# Fitting an antibody to a bacterial DUF4357 domain

The surface we are covering runs from the target's N-terminal loop, across several strands and their turns, to the side of a helix. It mixes arginines and lysines with nonpolar side chains. The target is a bacterial DUF4357 domain-containing protein, and the binder is an antibody Fv.

Target sequence: MRNGQGIYANYKGRTYQAAVYSTGIIRLRGKKYLTPTAAAMSIVDSRTRNGWTFWMYKDGKGNLVPLKKLRK

Starting design: VH: EVQLQQPGPVLVKPGASVRMSCKASGYTFTRYNMNWVKQSHGKSLEWIGIIQPRFGYTKYNQKFKGKATLTVDTSSSTAYMELNSLTSEDSAVYYCTREIYGSDSLGSLGYWGQGTSVTVSS VL: DVVLTQTPLSLPVNIGDQASISCKSTKSLLSYDGKIFLDWYLQKPGQSPQLLIYLVSKRASGVPDRFSGSGSGTDFTLKISRVEAEDLGVYYCFQDDDPQTFGSGTKLEIK

Structure prediction before any mutation:
Amino acid sequence: MRNGQGIYANYKGRTYQAAVYSTGIIRLRGKKYLTPTAAAMSIVDSRTRNGWTFWMYKDGKGNLVPLKKLRK
Amino acid sequence: EVQLQQPGPVLVKPGASVRMSCKASGYTFTRYNMNWVKQSHGKSLEWIGIIQPRFGYTKYNQKFKGKATLTVDTSSSTAYMELNSLTSEDSAVYYCTREIYGSDSLGSLGYWGQGTSVTVSS
Amino acid sequence: DVVLTQTPLSLPVNIGDQASISCKSTKSLLSYDGKIFLDWYLQKPGQSPQLLIYLVSKRASGVPDRFSGSGSGTDFTLKISRVEAEDLGVYYCFQDDDPQTFGSGTKLEIK
């Protein structure tokens, strides 16, 4: 997993940008979240949002793919 | 004014468990992560783990998995750490410490409790 | 795990001297976003640690400008331009990449 890779999410017409670190720690809007889900729930106000599918990263071809692909 | 209040020294017997508190005031408890740090006698500092109080998410230093358990009581703005199966190697000062927050720094430990000294004696 | 090795372990000084403390990491601490999460802490005798420097070189609130941090990649330095009595204690570097670790410590003490 990459340290500090840019990740993105679209929600209700707005794009959010964050950075992801090797254990799934997210830095979003100046704050650290311990899981991608915790970061997602700071945006969507829900306990059921899966952060590993909510957040996207750009792969080597520039395509946005779900963050869960980095867990491999 | 941010304050993290920890209890004074405790003496415990080997094999027992201890739960120590960290009472937070002067800020919104659920908005900041709480870290725990061990300082053994004459030794460097060791990071134990971190808890996100809003949802109770935790991450632990692998060395302390199974030894330490981090919890919170948000209604009292108090973080807790429990150490189990105590041995003399657990004798140390234990700090709770809160991250500073801002666009430039995330995860830097800007606010520290006074520490709880735990002595495990046979 | 990232190991932070500090040198020297003990640094005797006179008041007014310049002091320099090294922290070396077994792994580059440079993040993909260009940030380096390397902090310096001071623990004065009988006190809890206090944050001095974060992001390699940024002084925490209230820290005098005689403290400066520098470095890149794996090698980091804390300098005190003119040591005062209140600067005595043990200095620790700290990295906040997974897992978080502290350096071995450097005791600044009077000759």

Numbering runs sequentially along each chain, without an antibody numbering scheme. Every structure and outcome here is a computed prediction, untested by experiment.

## 1. Heavy-chain 31, light-chain 32 and 37

We begin with heavy-chain Arg31→His and light-chain Tyr32→Lys and Phe37→Tyr, which come out far behind the start in the prediction. Arg31, in CDR-H1, lay near the like-charged target Lys31. In CDR-L1, Tyr32 rested against target Arg2 and Gly4, and Phe37 against Tyr21 and Arg27. The variant has no reliable pose, though a lysine near Arg2 could plausibly be repelled.

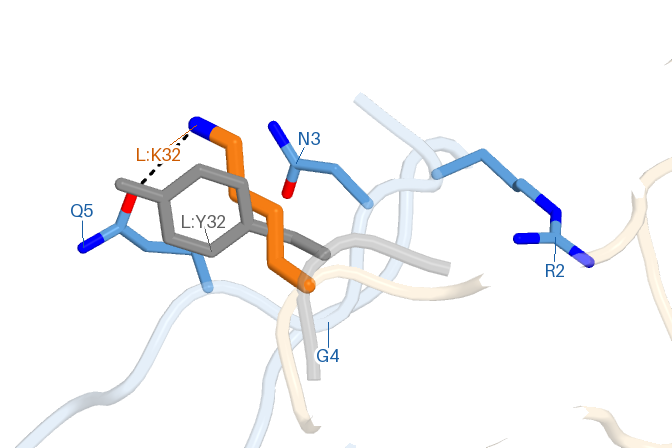
Light-chain Tyr32→Lys, old side chain gray and new orange, with target Arg2, Asn3, Gly4 and Gln5 in blue. Each close-up shows one of several predicted models, with close polar atoms joined by dashes; the text goes by what most predictions agree on, which may be fewer bonds.

## 2. Heavy-chain 31, light-chain 96

Heavy-chain Arg31→Leu with light-chain Asp96→Trp underperforms in silico. Leucine removes the like charge near target Lys31, but hardly reaches it. In CDR-L3, tryptophan trades salt bridges with target Arg27 and Lys32 for contact with Ile25, probably a poor exchange on this basic patch.

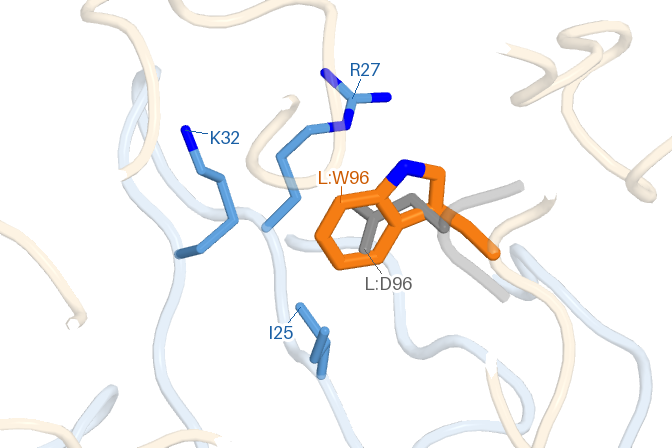
Light-chain Asp96→Trp with target Ile25, Arg27 and Lys32.

## 3. Heavy-chain 51 and 102, light-chain 98

Next come heavy-chain Ile51→Arg and Gly102→Pro with light-chain Asp98→Glu, and the prediction puts them far behind. Ile51 in CDR-H2 and Gly102 in CDR-H3 only grazed the target, while Asp98 in CDR-L3 lay against target Thr23. No dependable pose emerges; proline may distort its loop.

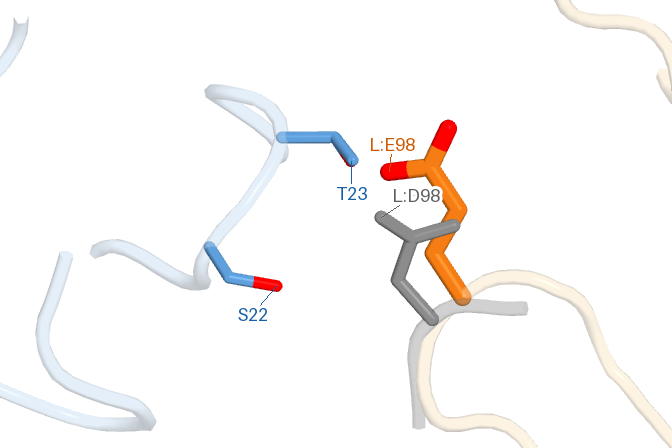
Light-chain Asp98→Glu, overlaid on the earlier pose, with target Ser22 and Thr23.

## 4. Heavy-chain 33 and 55

Heavy-chain Asn33→His and Phe55→Tyr underperform badly in silico. Asn33, in CDR-H1, hydrogen-bonded to the backbone of target Lys32, and Phe55, in CDR-H2, lay against target Met41 and Arg47. Both replacements are larger and might crowd these sites, but the pose is too uncertain to tell.

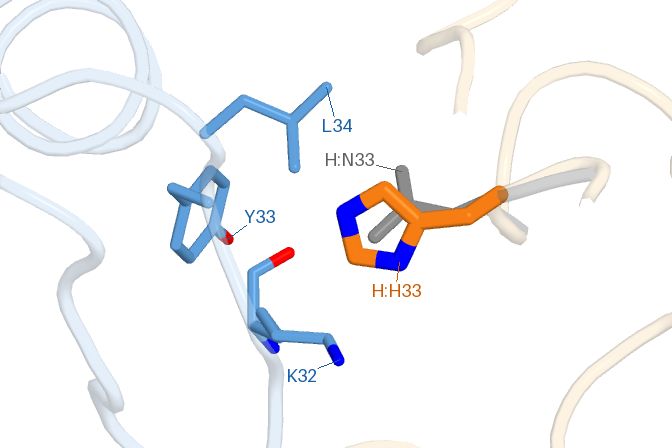
Heavy-chain Asn33→His, overlaid on the earlier pose, with target Lys32, Tyr33 and Leu34.

## 5. Light-chain 31, 37 and 98

With light-chain Ser31→Ala, Phe37→Gln and Asp98→Ser, the design comes out well behind in the prediction. Ser31, in CDR-L1, only brushed target Asn3 and Tyr21. The other mutations remove the ring beside target Arg27 and the acid beside Thr23. Either loss could matter, and no convincing pose remains.

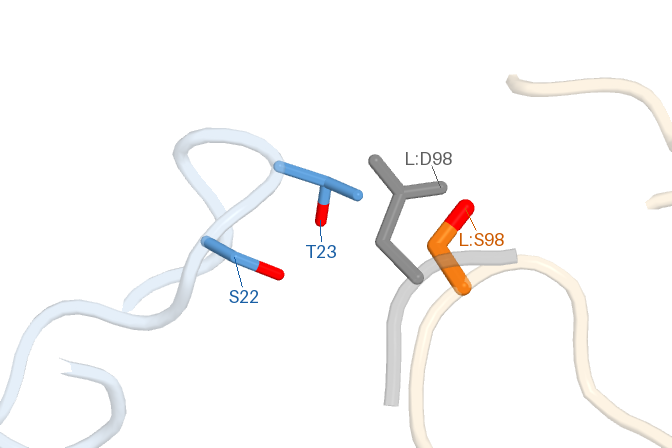
Light-chain Asp98→Ser with target Ser22 and Thr23.

## 6. Heavy-chain 55 and 58, light-chain 32

Heavy-chain Phe55→Trp and Thr58→Gln, together with light-chain Tyr32→Leu, come out behind in the prediction. Tryptophan keeps target Met41 and exchanges Arg47 for Ala38, while position 58 still just skims Leu34. Leucine preserves the backbone hydrogen bond to target Asn3 and spreads along Arg2 through Gln5. These contacts offer no clear reason for the decline.

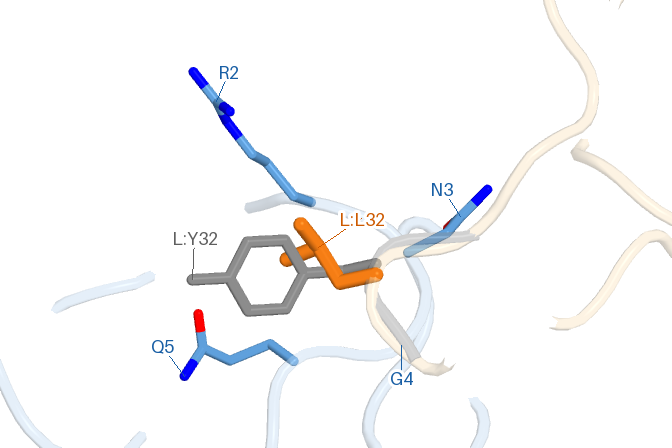
Light-chain Tyr32→Leu with target Arg2, Asn3, Gly4 and Gln5.

## 7. Heavy-chain 31, 52 and 58

This round combines heavy-chain Arg31→Gln, Gln52→Val and Thr58→Met, and underperforms by a wide margin in silico. Gln52, in CDR-H2, touched target Leu34 and hydrogen-bonded to its backbone, a bond valine's side chain cannot make. With the placement unresolved, we cannot separate that from the other mutations.

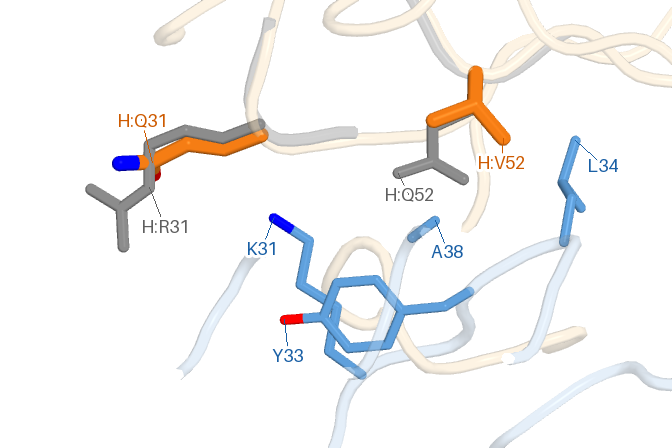
Heavy-chain Gln52→Val and Arg31→Gln, overlaid on the earlier pose, with target Lys31, Tyr33, Leu34 and Ala38.

## 8. Heavy-chain 50, light-chain 33

Heavy-chain Ile50→Val plus light-chain Asp33→His lands far behind in the prediction. Ile50, in CDR-H2, leaned on target Leu34, and Asp33, in CDR-L1, hydrogen-bonded to target Tyr21. Trimming one and neutralizing the other may loosen both chains' hold, although there is no trustworthy pose to inspect.

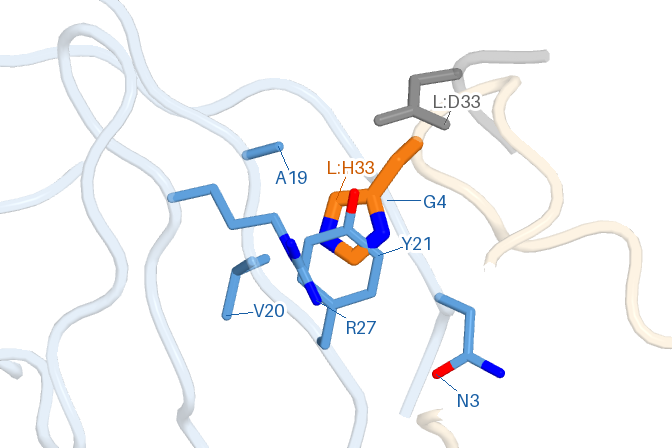
Light-chain Asp33→His, overlaid on the earlier pose, with nearby target residues including Asn3, Tyr21 and Arg27.

## 9. Heavy-chain 106, light-chain 31

Heavy-chain Leu106→Gln with light-chain Ser31→Gly outperforms the start in silico. In CDR-H3, glutamine keeps leucine's backbone hydrogen bond to target Arg27 and its contacts with Arg27 and Gly30. Glycine lightly touches target Arg2 and Asn3. Meanwhile, light-chain Asp96 gains a backbone hydrogen bond to target Arg27, and light-chain Asp97 settles against Asn3.

A polar side chain may suit this charged patch, or glycine may let CDR-L1 relax. Both mutations carry forward in the best design so far.

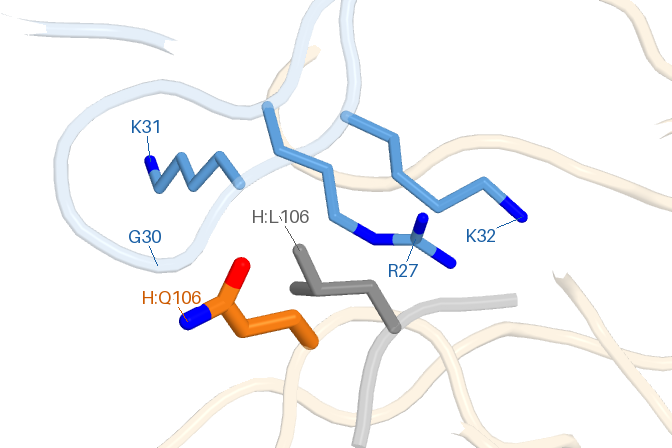
Heavy-chain Leu106→Gln with target Arg27, Gly30, Lys31 and Lys32.

## 10. Light-chain 31 and 96

Light-chain Gly31→Tyr and Asp96→Ser fall far behind the best design so far in the prediction. A bulky ring replaces glycine beside the target's N-terminal loop, and serine cannot form the salt bridges to target Arg27 and Lys32. Either could explain why no settled pose appears.

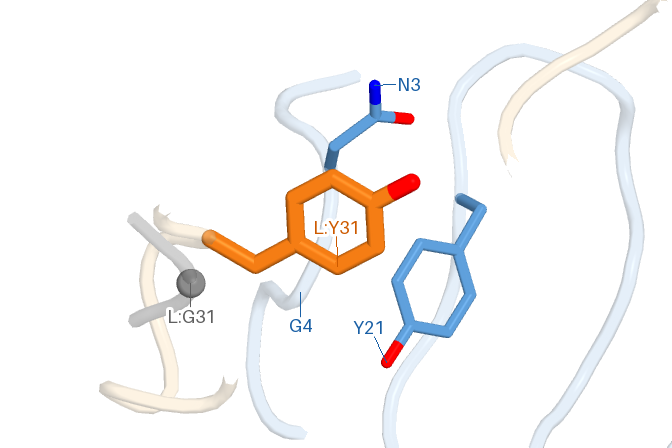
Light-chain Gly31→Tyr with target Asn3, Gly4 and Tyr21.

## 11. Heavy-chain 101, light-chain 98

Heavy-chain Tyr101→Asp with light-chain Asp98→Trp underperforms in silico. Tyr101, in CDR-H3, lay against target Lys31; aspartate finds no lasting contact despite its complementary charge. Asp98 had been hydrogen-bonding to target Ser22 and Thr23, whereas tryptophan merely rests on Thr23. Both losses plausibly contribute.

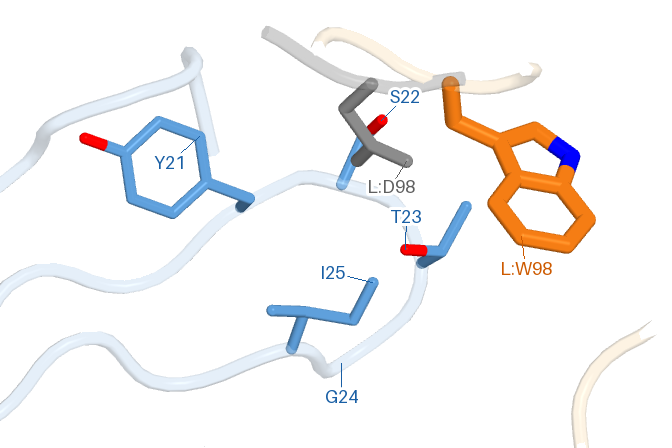
Light-chain Asp98→Trp with target Tyr21 through Ile25.

## 12. Heavy-chain 31 and 33, light-chain 37

For heavy-chain Arg31→Gly and Asn33→Lys with light-chain Phe37→Pro, the prediction comes out far behind. Arg31 had only fleeting contact. Lysine puts positive charge where Asn33 bonded to target Lys32, and proline removes the aromatic ring against target Arg27. These are possible causes only, since the variant cannot be placed reliably.

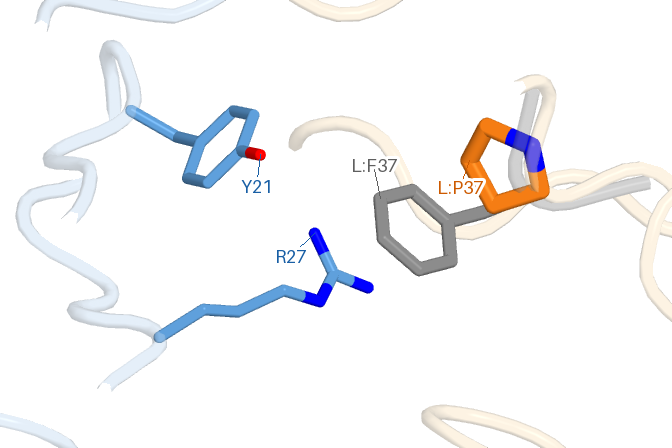
Light-chain Phe37→Pro, overlaid on the earlier pose, with target Tyr21 and Arg27.

## 13. Heavy-chain 101, light-chain 30 and 98

Heavy-chain Tyr101→Phe and light-chain Leu30→Val and Asp98→Asn look conservative, yet they underperform heavily in silico. Phenylalanine keeps the contact with target Lys31, and valine, in CDR-L1, loses a glancing one with Arg2. Asparagine stays against target Thr23 but drops the hydrogen bonds to that turn. This suggests aspartate matters there, without fully explaining so large a decline.

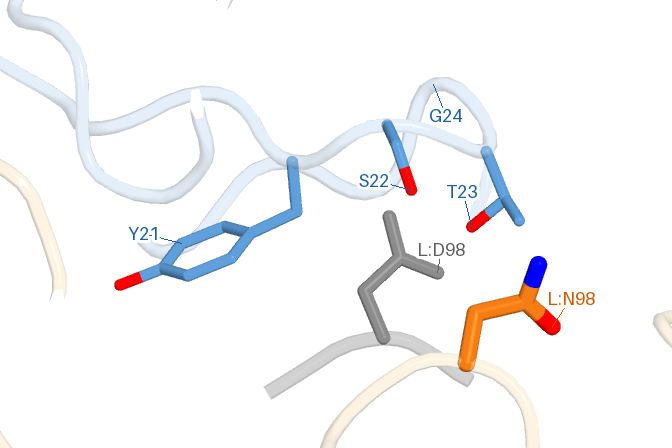
Light-chain Asp98→Asn with target Tyr21, Ser22, Thr23 and Gly24.

## 14. Heavy-chain 31, light-chain 30 and 96

Heavy-chain Arg31→Asp with light-chain Leu30→Asp and Asp96→Glu comes out behind in the prediction. Neither new aspartate forms a salt bridge with target Lys31 or Arg2. Glutamate keeps the bridge to target Arg27 but loses the one to Lys32, along with the backbone hydrogen bond. Reach seems to matter as well as charge.

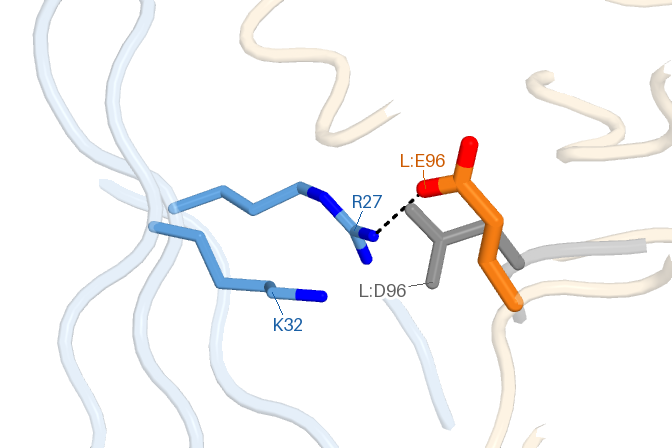
Light-chain Asp96→Glu with target Arg27 and Lys32.

## 15. Heavy-chain 52, 54 and 101

Heavy-chain Gln52→Glu, Arg54→Asn and Tyr101→Asp together underperform sharply in silico. They remove the amide that bonded to target Leu34, the CDR-H2 charge that paired with Asp45, and the ring against Lys31. Without a credible pose, the responsible mutation stays unknown.

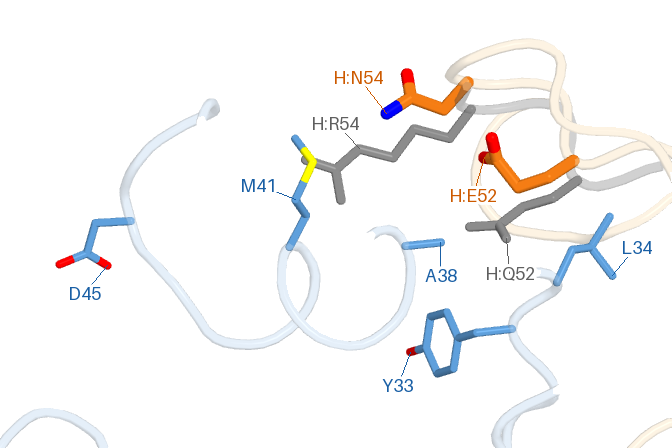
Heavy-chain Gln52→Glu and Arg54→Asn with target Tyr33, Leu34, Ala38, Met41 and Asp45.

## 16. Heavy-chain 52, 54 and 102

Heavy-chain Gln52→Asp, Arg54→Lys and Gly102→Ser come out ahead in the prediction. Aspartate still touches target Leu34 but loses the hydrogen bond, lysine gives up the salt bridge to Asp45, and serine just reaches Gly30. Light-chain Asp96 gains closer contact with target Lys32.

These local changes do not explain the improvement, but they suggest the lost bonds are dispensable here. All three mutations join the best design so far.

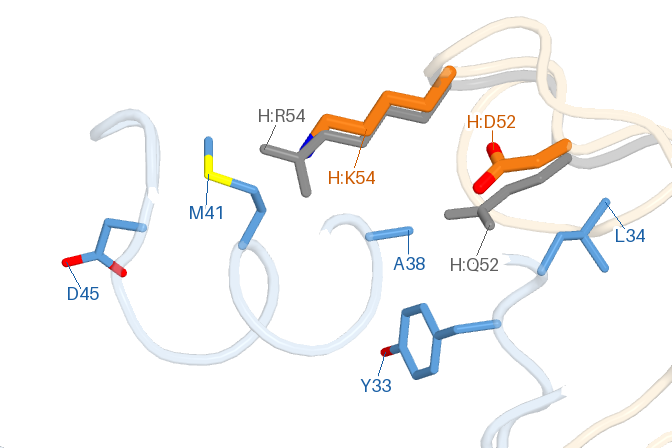
Heavy-chain Gln52→Asp and Arg54→Lys with target Tyr33, Leu34, Ala38, Met41 and Asp45.

## 17. Heavy-chain 106, light-chain 31

Heavy-chain Gln106→Leu with light-chain Gly31→Ala underperforms in silico. Leucine presses against target Tyr21, Arg27 and Lys32, where glutamine now made only light contact. Alanine grazes the N-terminal loop. Although light-chain Tyr32 and Asp33 gain hydrogen bonds, light-chain Ser28 and Leu30 lose their backbone bonds to target Asn3. Glycine may permit that loop arrangement, but the mutations are not tested separately.

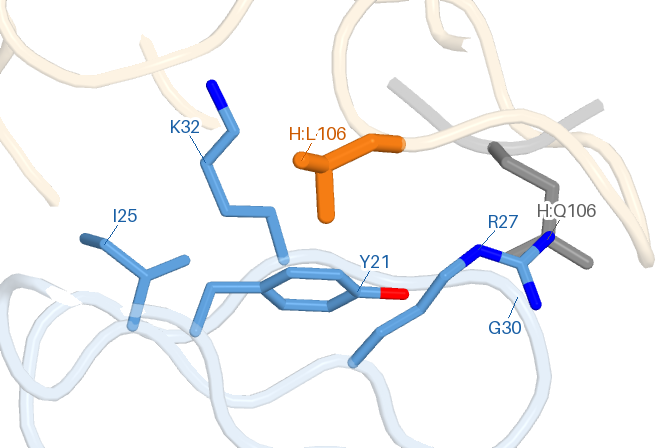
Heavy-chain Gln106→Leu with target Tyr21, Ile25, Arg27, Gly30 and Lys32.

## What this target wants

The best design overall comes from round 16, carrying heavy-chain Gln52→Asp, Arg54→Lys, Gly102→Ser and Leu106→Gln, and light-chain Ser31→Gly. It comes out far ahead of the start in the prediction, with moderate confidence in its interface.

Final design: VH: EVQLQQPGPVLVKPGASVRMSCKASGYTFTRYNMNWVKQSHGKSLEWIGIIDPKFGYTKYNQKFKGKATLTVDTSSSTAYMELNSLTSEDSAVYYCTREIYSSDSQGSLGYWGQGTSVTVSS VL: DVVLTQTPLSLPVNIGDQASISCKSTKSLLGYDGKIFLDWYLQKPGQSPQLLIYLVSKRASGVPDRFSGSGSGTDFTLKISRVEAEDLGVYYCFQDDDPQTFGSGTKLEIK

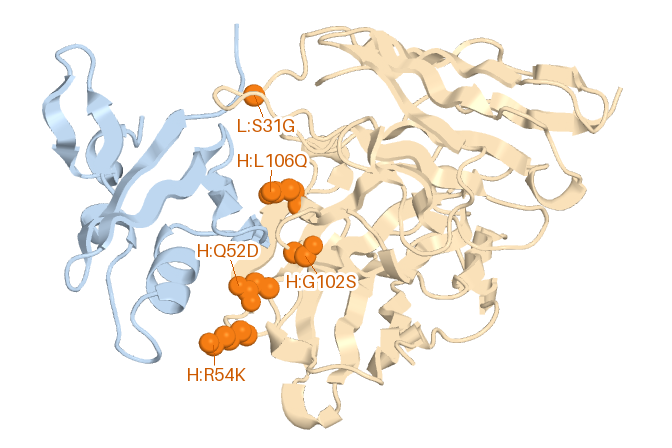
The final complex, target pale blue and binder pale orange, with side chains that differ from the start as orange spheres.

Because mutations always come in groups, these preferences are inferences. The predictions favor well-placed acids: light-chain Asp96 facing target Arg27 and Lys32, heavy-chain Glu99 facing Lys32, and light-chain Asp98 hydrogen-bonding to Thr23. Heavy-chain Asn33 supplies a small amide for the backbone of target Lys32.

Around target Leu34, Ala38 and Met41, they favor nonpolar and aromatic cover from heavy-chain Ile50, Phe55 and Tyr57. Rings also suit the long basic side chains, with light-chain Phe37 against target Arg27 and heavy-chain Tyr101 against Lys31. At target Asn3, they favor backbone hydrogen bonds from light-chain Ser28, Leu30 and Tyr32, with glycine at light-chain 31 and glutamine at heavy-chain 106 as a pair.

They argue against replacing light-chain Asp96 or Asp98, even conservatively, against giving up those rings, and against adding an acid simply because a target lysine or arginine is nearby.